# Interface mutations in a nanobody against a pentapeptide repeat protein

The starting design was a 126-residue nanobody that rested all three binding loops (CDRs) on the strands and adjoining loops of its target, a Planococcaceae sequence with eight pentapeptide repeats. All structures and outcomes here were computed, and none was measured.

Target sequence: MKKSKRAEPLISESLDVKTFQEALDDYYLADCKISQETIAYEAGEAMHVDKVIFENVNFLEVQWPRSEFIDVQFINCDLSNADFSRSVFHRAEFHNSKLVGTNFAEAGIRHTLFKDCVLNYAVFGFSLCNTSRFESSLMRYADFYEAELKQTEFTGCDLNEVNFVETSLNGVDLSSNSFENIQVTIEKLAGCKVSEPQALAFARQLGLEIG

Starting nanobody: EVQLLESGGGLVQPGGSLRLSCAASGFTPDYYFDSWVRQAPGKGPEWVSGINSDIGLTYYADSVQGRFTISRDNSKNTLYLQMNSLRAEDTAVYYCARADEPSSYRARRGGYFDSRGQGTLVTVSS

The predicted pose of the binder on its target:
């Protein structure tokens, strides 16, 4: 199978450890590691985060729409209910993080990995996901309404009750994921790869009785 | 490598309008940030406006906010700057510039660009 060409974050091996307050300069945060902190910052303007590692950080329902995250890692963070709508993620990674109800509506997500995350109820409506991966994550009730998925993979995820209405699944391989029900637009399923049990699940959703 | 070619400059009266174009050719990276930068006679370069290639977020310097509009036509690989309500202080050579990696903040602040055009002169006479 041809591997994704996802680029990894370009982060220095030696980063100064700083508090968020120490590192922040005019909505700009760069070249540091922020660890074991609660961030409740109301930006009021777009945030710009560049070459930063967040480790064990609680983003207490931050409102950071229209923001930029370039070369960023979130490791064991809580980003539940954070607002990142209309934001850009380029070479970002989320590891072992809680993203329940996190708002990525209308975001541009490129070269980004979500691995071992809880994305239940996360919102990706109208987003552009390009060359990105969702891996080994819980994504129940996540919303991808009218999203664009380009070279984007879902591997080993729980996709039960995910909303893919109006989202083309052409070229998307769902076969390693699990779901009982998934919301789709039938006309946009062409080219989606599924397992035999998943094909039967779709048939049942359409009202077929299988003998 | 991308090559950038500006056009649309000229002489205009205060209060007038002008539309600049920047045609791009050659290699186009997966993600880039396009900007207009201007340089008035005897002054250093000033970043004017920018747009990202991904979701099309636009950014403007305070000096032009509300008067200038940046846009792209991806089918023509062309960047535009619509300049309205022009003032004498807008007189400058206007360049388009592309950064392959940096954020809008880095471009605005101190502005390493991977490519820049030759520029087009805008003169606002008063």

Residues are numbered sequentially along each chain, not by an antibody scheme, and all mutations are in the binder.

In CDR1, the D30 backbone hydrogen-bonded to target R110, and Y31 lay against target V88 and H90. In CDR2, D54 formed a salt bridge with target R110, I55 covered a patch around target V88, and L57 leaned on target R66. In CDR3, E101 and R106 paired with target R91 and D50, respectively, S104 hydrogen-bonded to target E68, and Y105 met target Y28 and H48. Each round was built on and compared with the best design so far, called the template.

## Round 1: I55P and E101D

I55 contacted target R86, V88, A107 and L128, while E101 paired with target R91 near the like-charged D71. Predicted binding showed a large loss relative to the template, which was retained. The variant could not be placed reliably. With the surrounding loops unchanged, the shorter side chains may have fallen short of their partners.

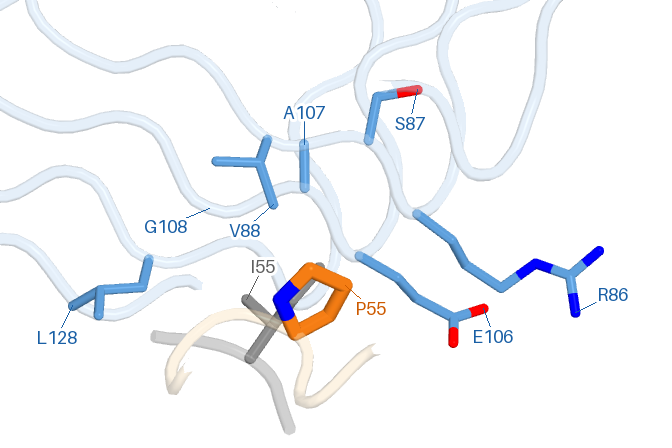
I55P near target R86, V88, A107 and L128, with the old side chain gray, the new one orange and target residues blue. Only one of the repeated predictions is pictured each time, with dashes for its possible hydrogen bonds; the text follows the consensus of the predictions, so the two can differ.

## Round 2: I55P, E101D and S103N

The same two mutations were joined by S103N, at a serine that only grazed target E68 and I70. Given these changes, binding was expected to be greatly diminished, and the template stood. No dependable pose emerged, and the added amide evidently did not compensate for the other two changes.

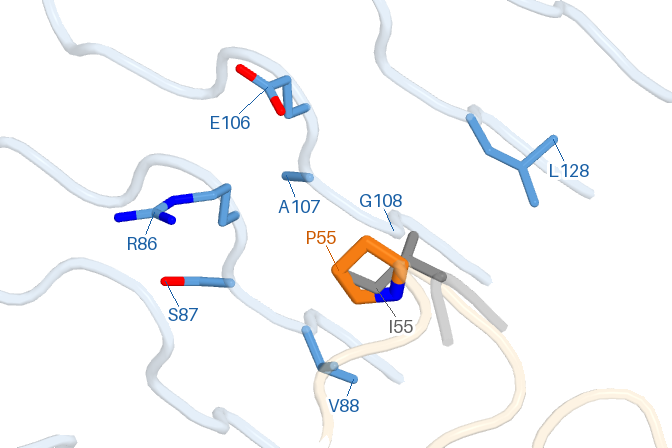
I55P beside target R86, V88 and A107.

## Round 3: I55Y and R106K

I55 occupied the patch around target V88, and R106 paired with target D50 close to K51. The mutations were predicted to weaken the interaction and were dropped. K106 kept the salt bridge, whereas Y55 lay on target G108 and L128, giving up R86, V88 and A107. The ring may have fitted that patch poorly, although its effect was not isolated.

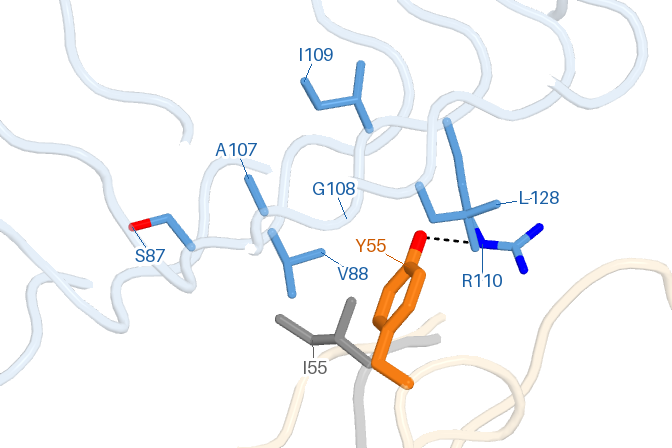
I55Y with target V88, G108 and L128.

## Round 4: Y59M and P102Y

Y59 in CDR2 and P102 in CDR3 made glancing contact with target E68 and I70, respectively. The variant was predicted to perform about on par with the template and was not adopted. Both new residues stayed peripheral, M59 near target H48 and Y102 near target E68. Binder Y31 gained contacts with target E68 and I70, and binder E101 a hydrogen bond to target H90, without evident benefit.

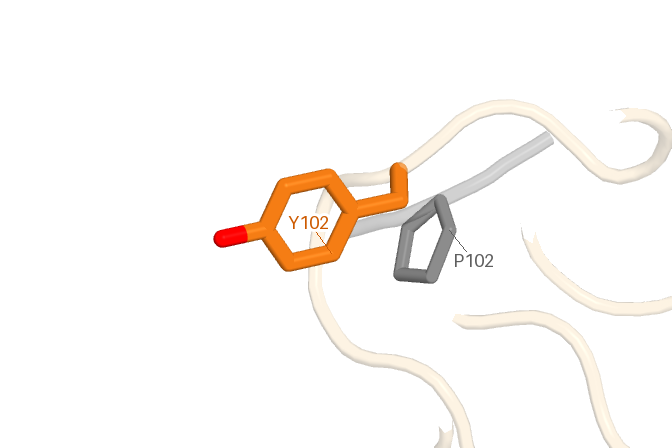
P102Y, with no target residue close enough to be drawn.

## Round 5: I55F, E101W and R108Y

Aromatic residues replaced I55 on the target's V88 patch, E101 opposite target R91, and R108, which skimmed target H48. The net prediction was much poorer binding, leaving the template in place. No reliable pose was found. Added bulk and the removal of two charges were both plausible causes.

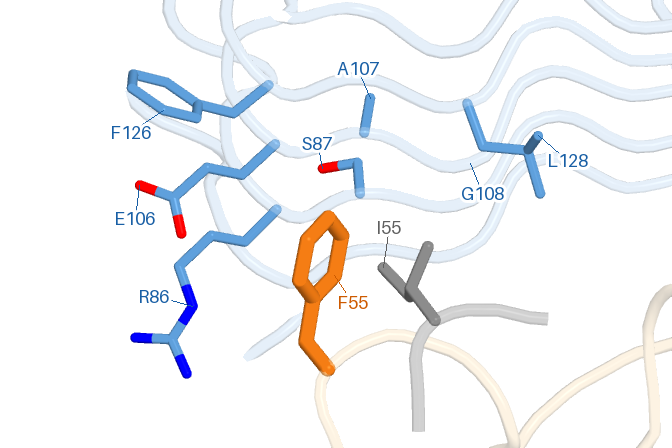
I55F near target R86, A107, F126 and L128.

## Round 6: T58W and R106Y

T58 in CDR2 lightly touched target R66, and R106 formed a salt bridge with target D50. The model estimated that the mutations reduced binding, so neither was kept. The variant's position was uncertain, but tyrosine could not have reproduced the charge pair, which may have contributed.

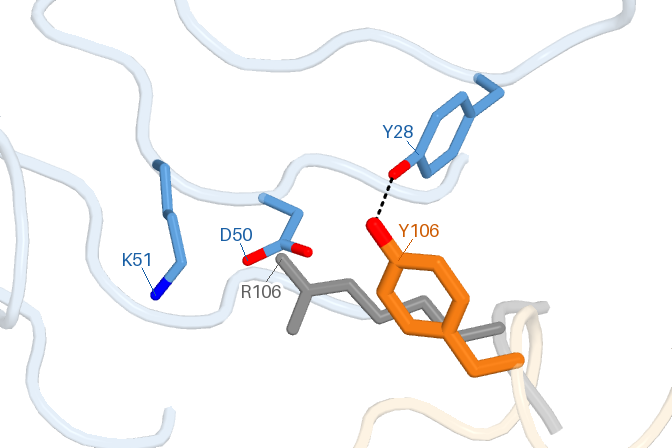
R106Y beside target Y28, D50 and K51.

## Round 7: D54F and I55G

D54 lay on target G108 and paired with R110, while its neighbor I55 covered the target's V88 patch. Computed binding fell far below that of the template, which was retained. No pose was well defined. Glycine removes a side chain and loosens the backbone, so CDR2 may have lost its salt bridge without holding the new ring in a useful position.

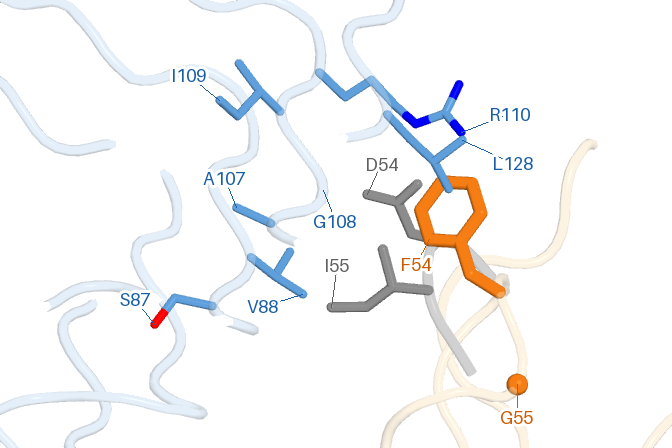
D54F and I55G laid onto the template's pose, near target V88, G108, R110 and L128.

## Round 8: D54Y, S104H and R106Y

D54, S104 and R106 made polar contacts with target R110, E68 and D50, respectively. With all three replaced, much weaker binding was expected, and the variant was discarded. It had no trustworthy placement, possibly because polar anchors in two loops were disturbed at once.

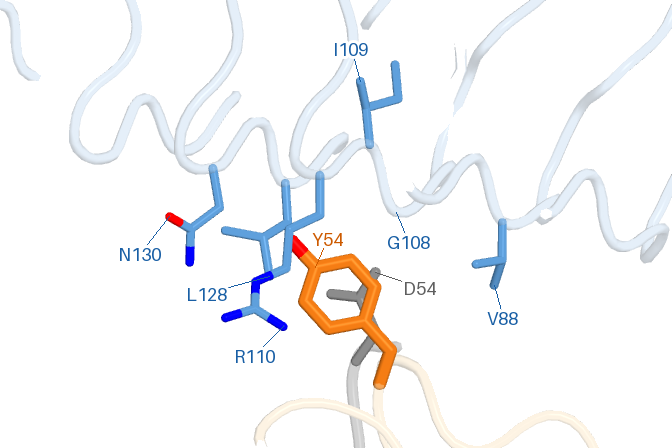
D54Y near target G108, R110 and N130.

## Round 9: D54F, E101W and R106H

D54, E101 and R106 supplied the salt bridges to target R110, R91 and D50, respectively. Their replacement was predicted to weaken the interaction severely, and the template stood. The new contacts could not be established, but losing these charge pairs together may have left too little to orient the binder.

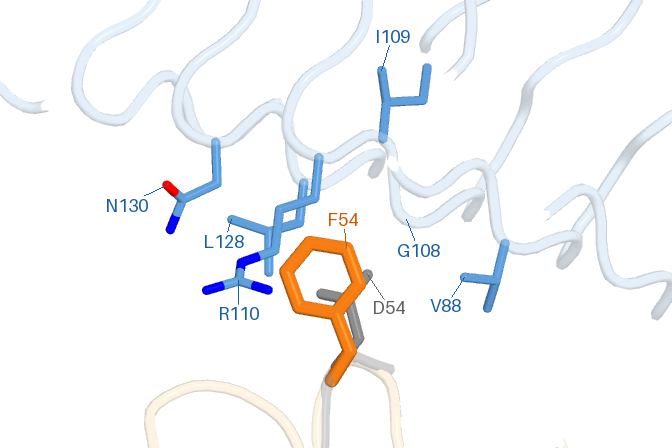
D54F with target G108, R110 and L128.

## Round 10: Y31E, Y105N and R106Q

Y31 rested on target V88 and H90, Y105 on target Y28 and H48, and R106 paired with target D50. The variant performed far worse than the template in the prediction and was set aside. No clear binding mode emerged. Smaller polar side chains probably could not replace the broad packing surfaces of two rings, and glutamine lacked the arginine's charge.

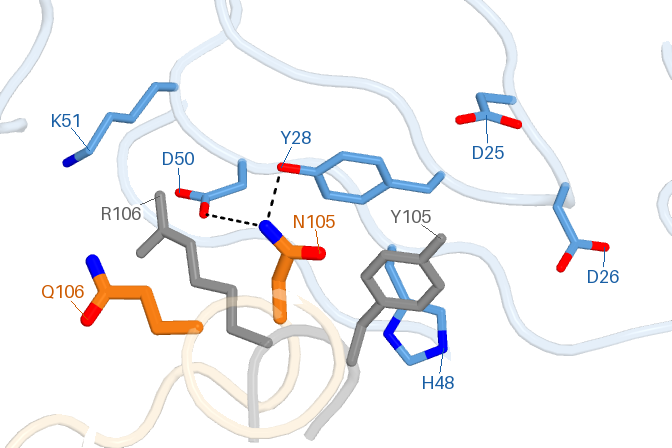
Y105N and R106Q near target Y28, H48 and D50.

## Round 11: D54F, I55P and L57D

Within CDR2, D54 paired with target R110, I55 covered the target's V88 patch, and L57 leaned on target R66. The overall prediction was improved binding, and the variant became the template.

In a shifted pose, F54 spread over target A107, G108, S127 and L128, while P55 packed against target R86 and D57 formed a salt bridge with it. Binder Y32 gained target H90 and R110, P102 gained target V88, and Y31 left target H90. Proline may have stiffened the loop so that the ring could lie over the small target residues. D54F and I55P had each appeared in losing variants, suggesting that the combination mattered.

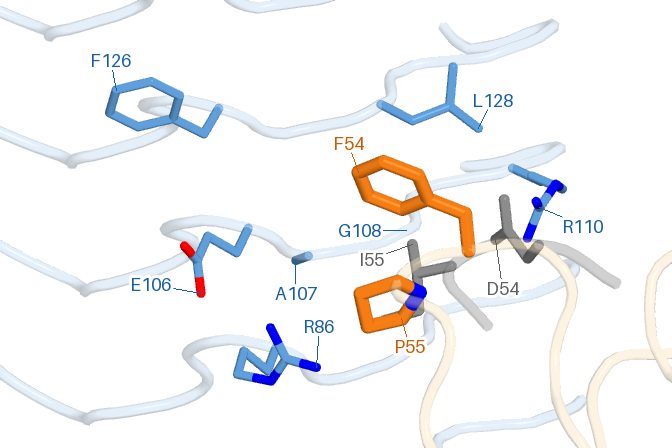
D54F and I55P with target R86, A107, G108 and L128.

## Round 12: Y32H, P55I and Y105L

In the new template, Y32 contacted target H90 and R110, P55 touched target R86, and Y105 met target Y28 and H48. The model estimated a steep decline in binding, and the mutations were dropped. No pose could be assigned with confidence. Reduced aromatic packing and a less constrained CDR2 were possible causes.

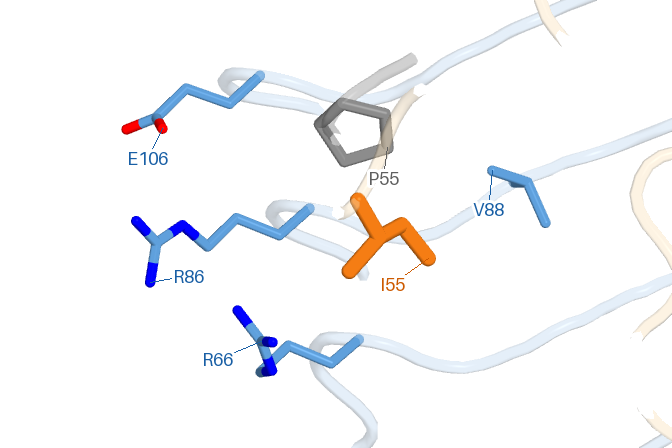
P55I near target R66, R86 and V88.

## Round 13: Y32F, D57I and R106Y

Y32 lay on target H90 and R110, and D57 paired with target R86. R106 now bridged target D50 and D71 and touched I70, close to the positive K51 and R91. Predicted binding showed a large loss, so the template was kept.

F32 made no stable contact, I57 rested on target R66, and Y106 hydrogen-bonded to target Y28 and D50. Binder Y31 gained target V88 and R110, while P102 lost target V88. The new contacts apparently did not offset the lost packing and salt bridges.

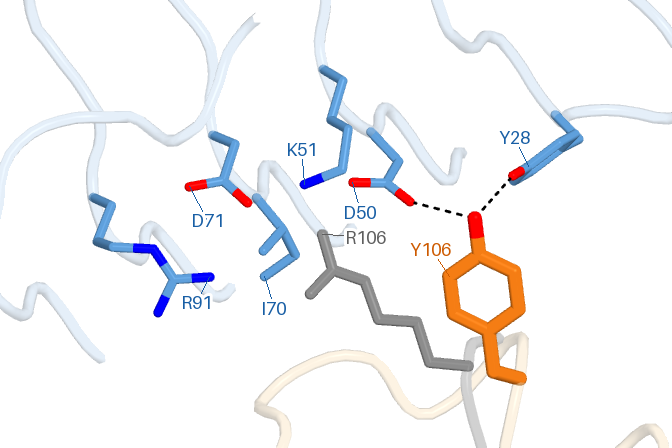
R106Y among target Y28, D50, I70 and D71.

## Round 14: Y31F, P102A and S103N

Y31 had no persistent contact in the template, P102 lay against target I70, V88 and H90, and S103 brushed target E68 and I70. Given these mutations, binding was expected to improve, and all three were carried forward.

The pose shifted again, seating F31 on target H90, G108, R110 and L128. A102 made only light contacts, and N103 no lasting ones. Binder R108 gained a salt bridge to target E68, while binder Y32 lost its packing and E101 its pairing with target R91. Removing the hydroxyl and trimming CDR3 may together have let the ring settle against the target.

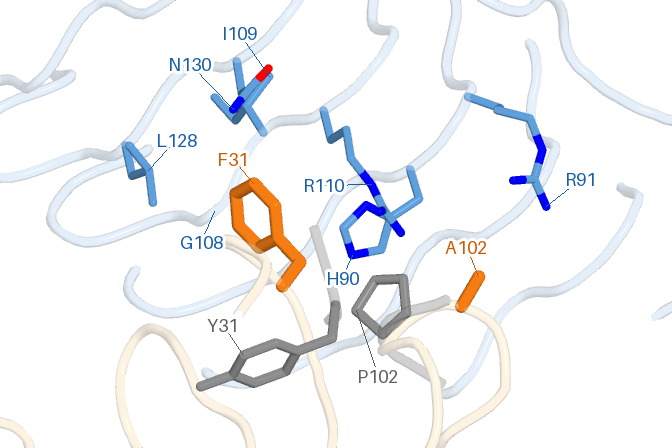
P102A and Y31F with target H90, G108, R110 and L128.

## Round 15: P55I and D57L

These mutations restored two starting residues. P55 had touched target R86, while D57 had paired with that arginine and leaned on target R66. The changes were predicted to weaken the interaction greatly and were not kept.

I55 contacted target R86, V88 and A107, and L57 kept only target R66. The pose shifted, moving F54 off target A107 and S127 toward I109, R110 and N130. This was consistent with proline helping to position the ring, although the salt bridge was lost too.

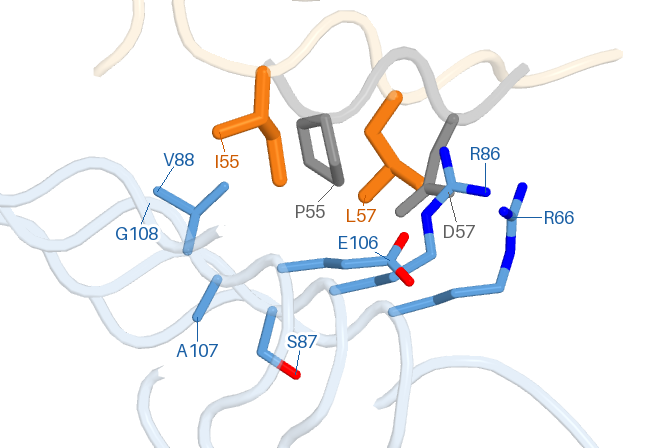
P55I and D57L near target R66, R86, V88 and A107.

## Round 16: D57L and E101D

D57 engaged target R66 and R86, while E101 now lay on target V88, near the like-charged E68. The variant was predicted to outperform the template and replaced it.

L57 stayed on target R66 without the salt bridge, and D101 packed against and hydrogen-bonded to target H90. The shorter acid may have eased repulsion from target E68. In the earlier E101D variants, by contrast, it had replaced a glutamate paired with target R91. D57L was shared with round 15, which pointed to P55I as the likelier cause of that loss.

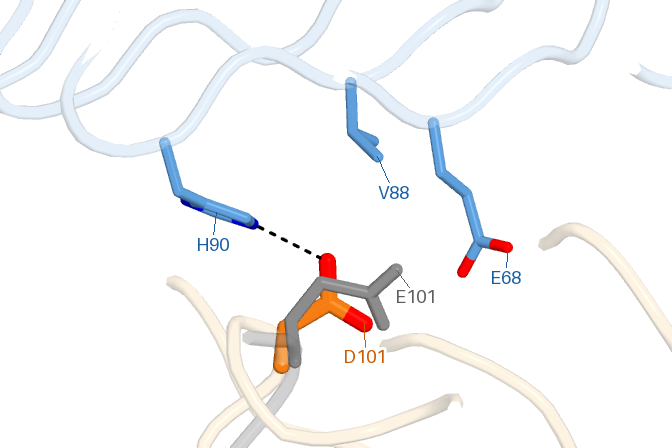
E101D beside target E68, V88 and H90.

## The best design and what the target favors

The round 16 variant was the best overall, with a confidently modelled interface and far better predicted binding than the start. It carried Y31F, D54F, I55P, E101D, P102A and S103N.

Final nanobody: EVQLLESGGGLVQPGGSLRLSCAASGFTPDFYFDSWVRQAPGKGPEWVSGINSFPGLTYYADSVQGRFTISRDNSKNTLYLQMNSLRAEDTAVYYCARADDANSYRARRGGYFDSRGQGTLVTVSS

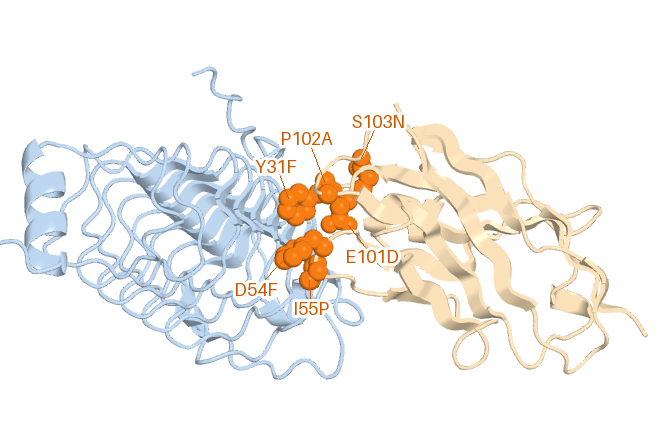
The final complex, with the target pale blue, the binder pale orange and side chains that differ from the start as orange spheres.

The predictions favored phenylalanines at binder positions 31 and 54, sharing the surface around target G108 and L128, with proline at 55 against target R86. Y105 supplied another ring on target Y28 and H48. Position 57 accepted leucine or aspartate, depending on the accompanying residues.

Around this packing, the favored design matched the target's polar groups. Binder D30 and D100 paired with target K150 and R110, respectively, the short D101 and A102 met target H90, and S104 and R108 engaged target E68.

The predictions argued against glycine or aromatics at 55, tryptophan at 101, removing the ring at 105, and stripping several salt bridges at once. Every variant that replaced R106 also lost ground, although it was not among the final design's main contacts. Because mutations always came in groups, these preferences apply to combinations. In particular, introducing F54 was favored only alongside P55 and D57, so a ring is best chosen together with the loop that presents it.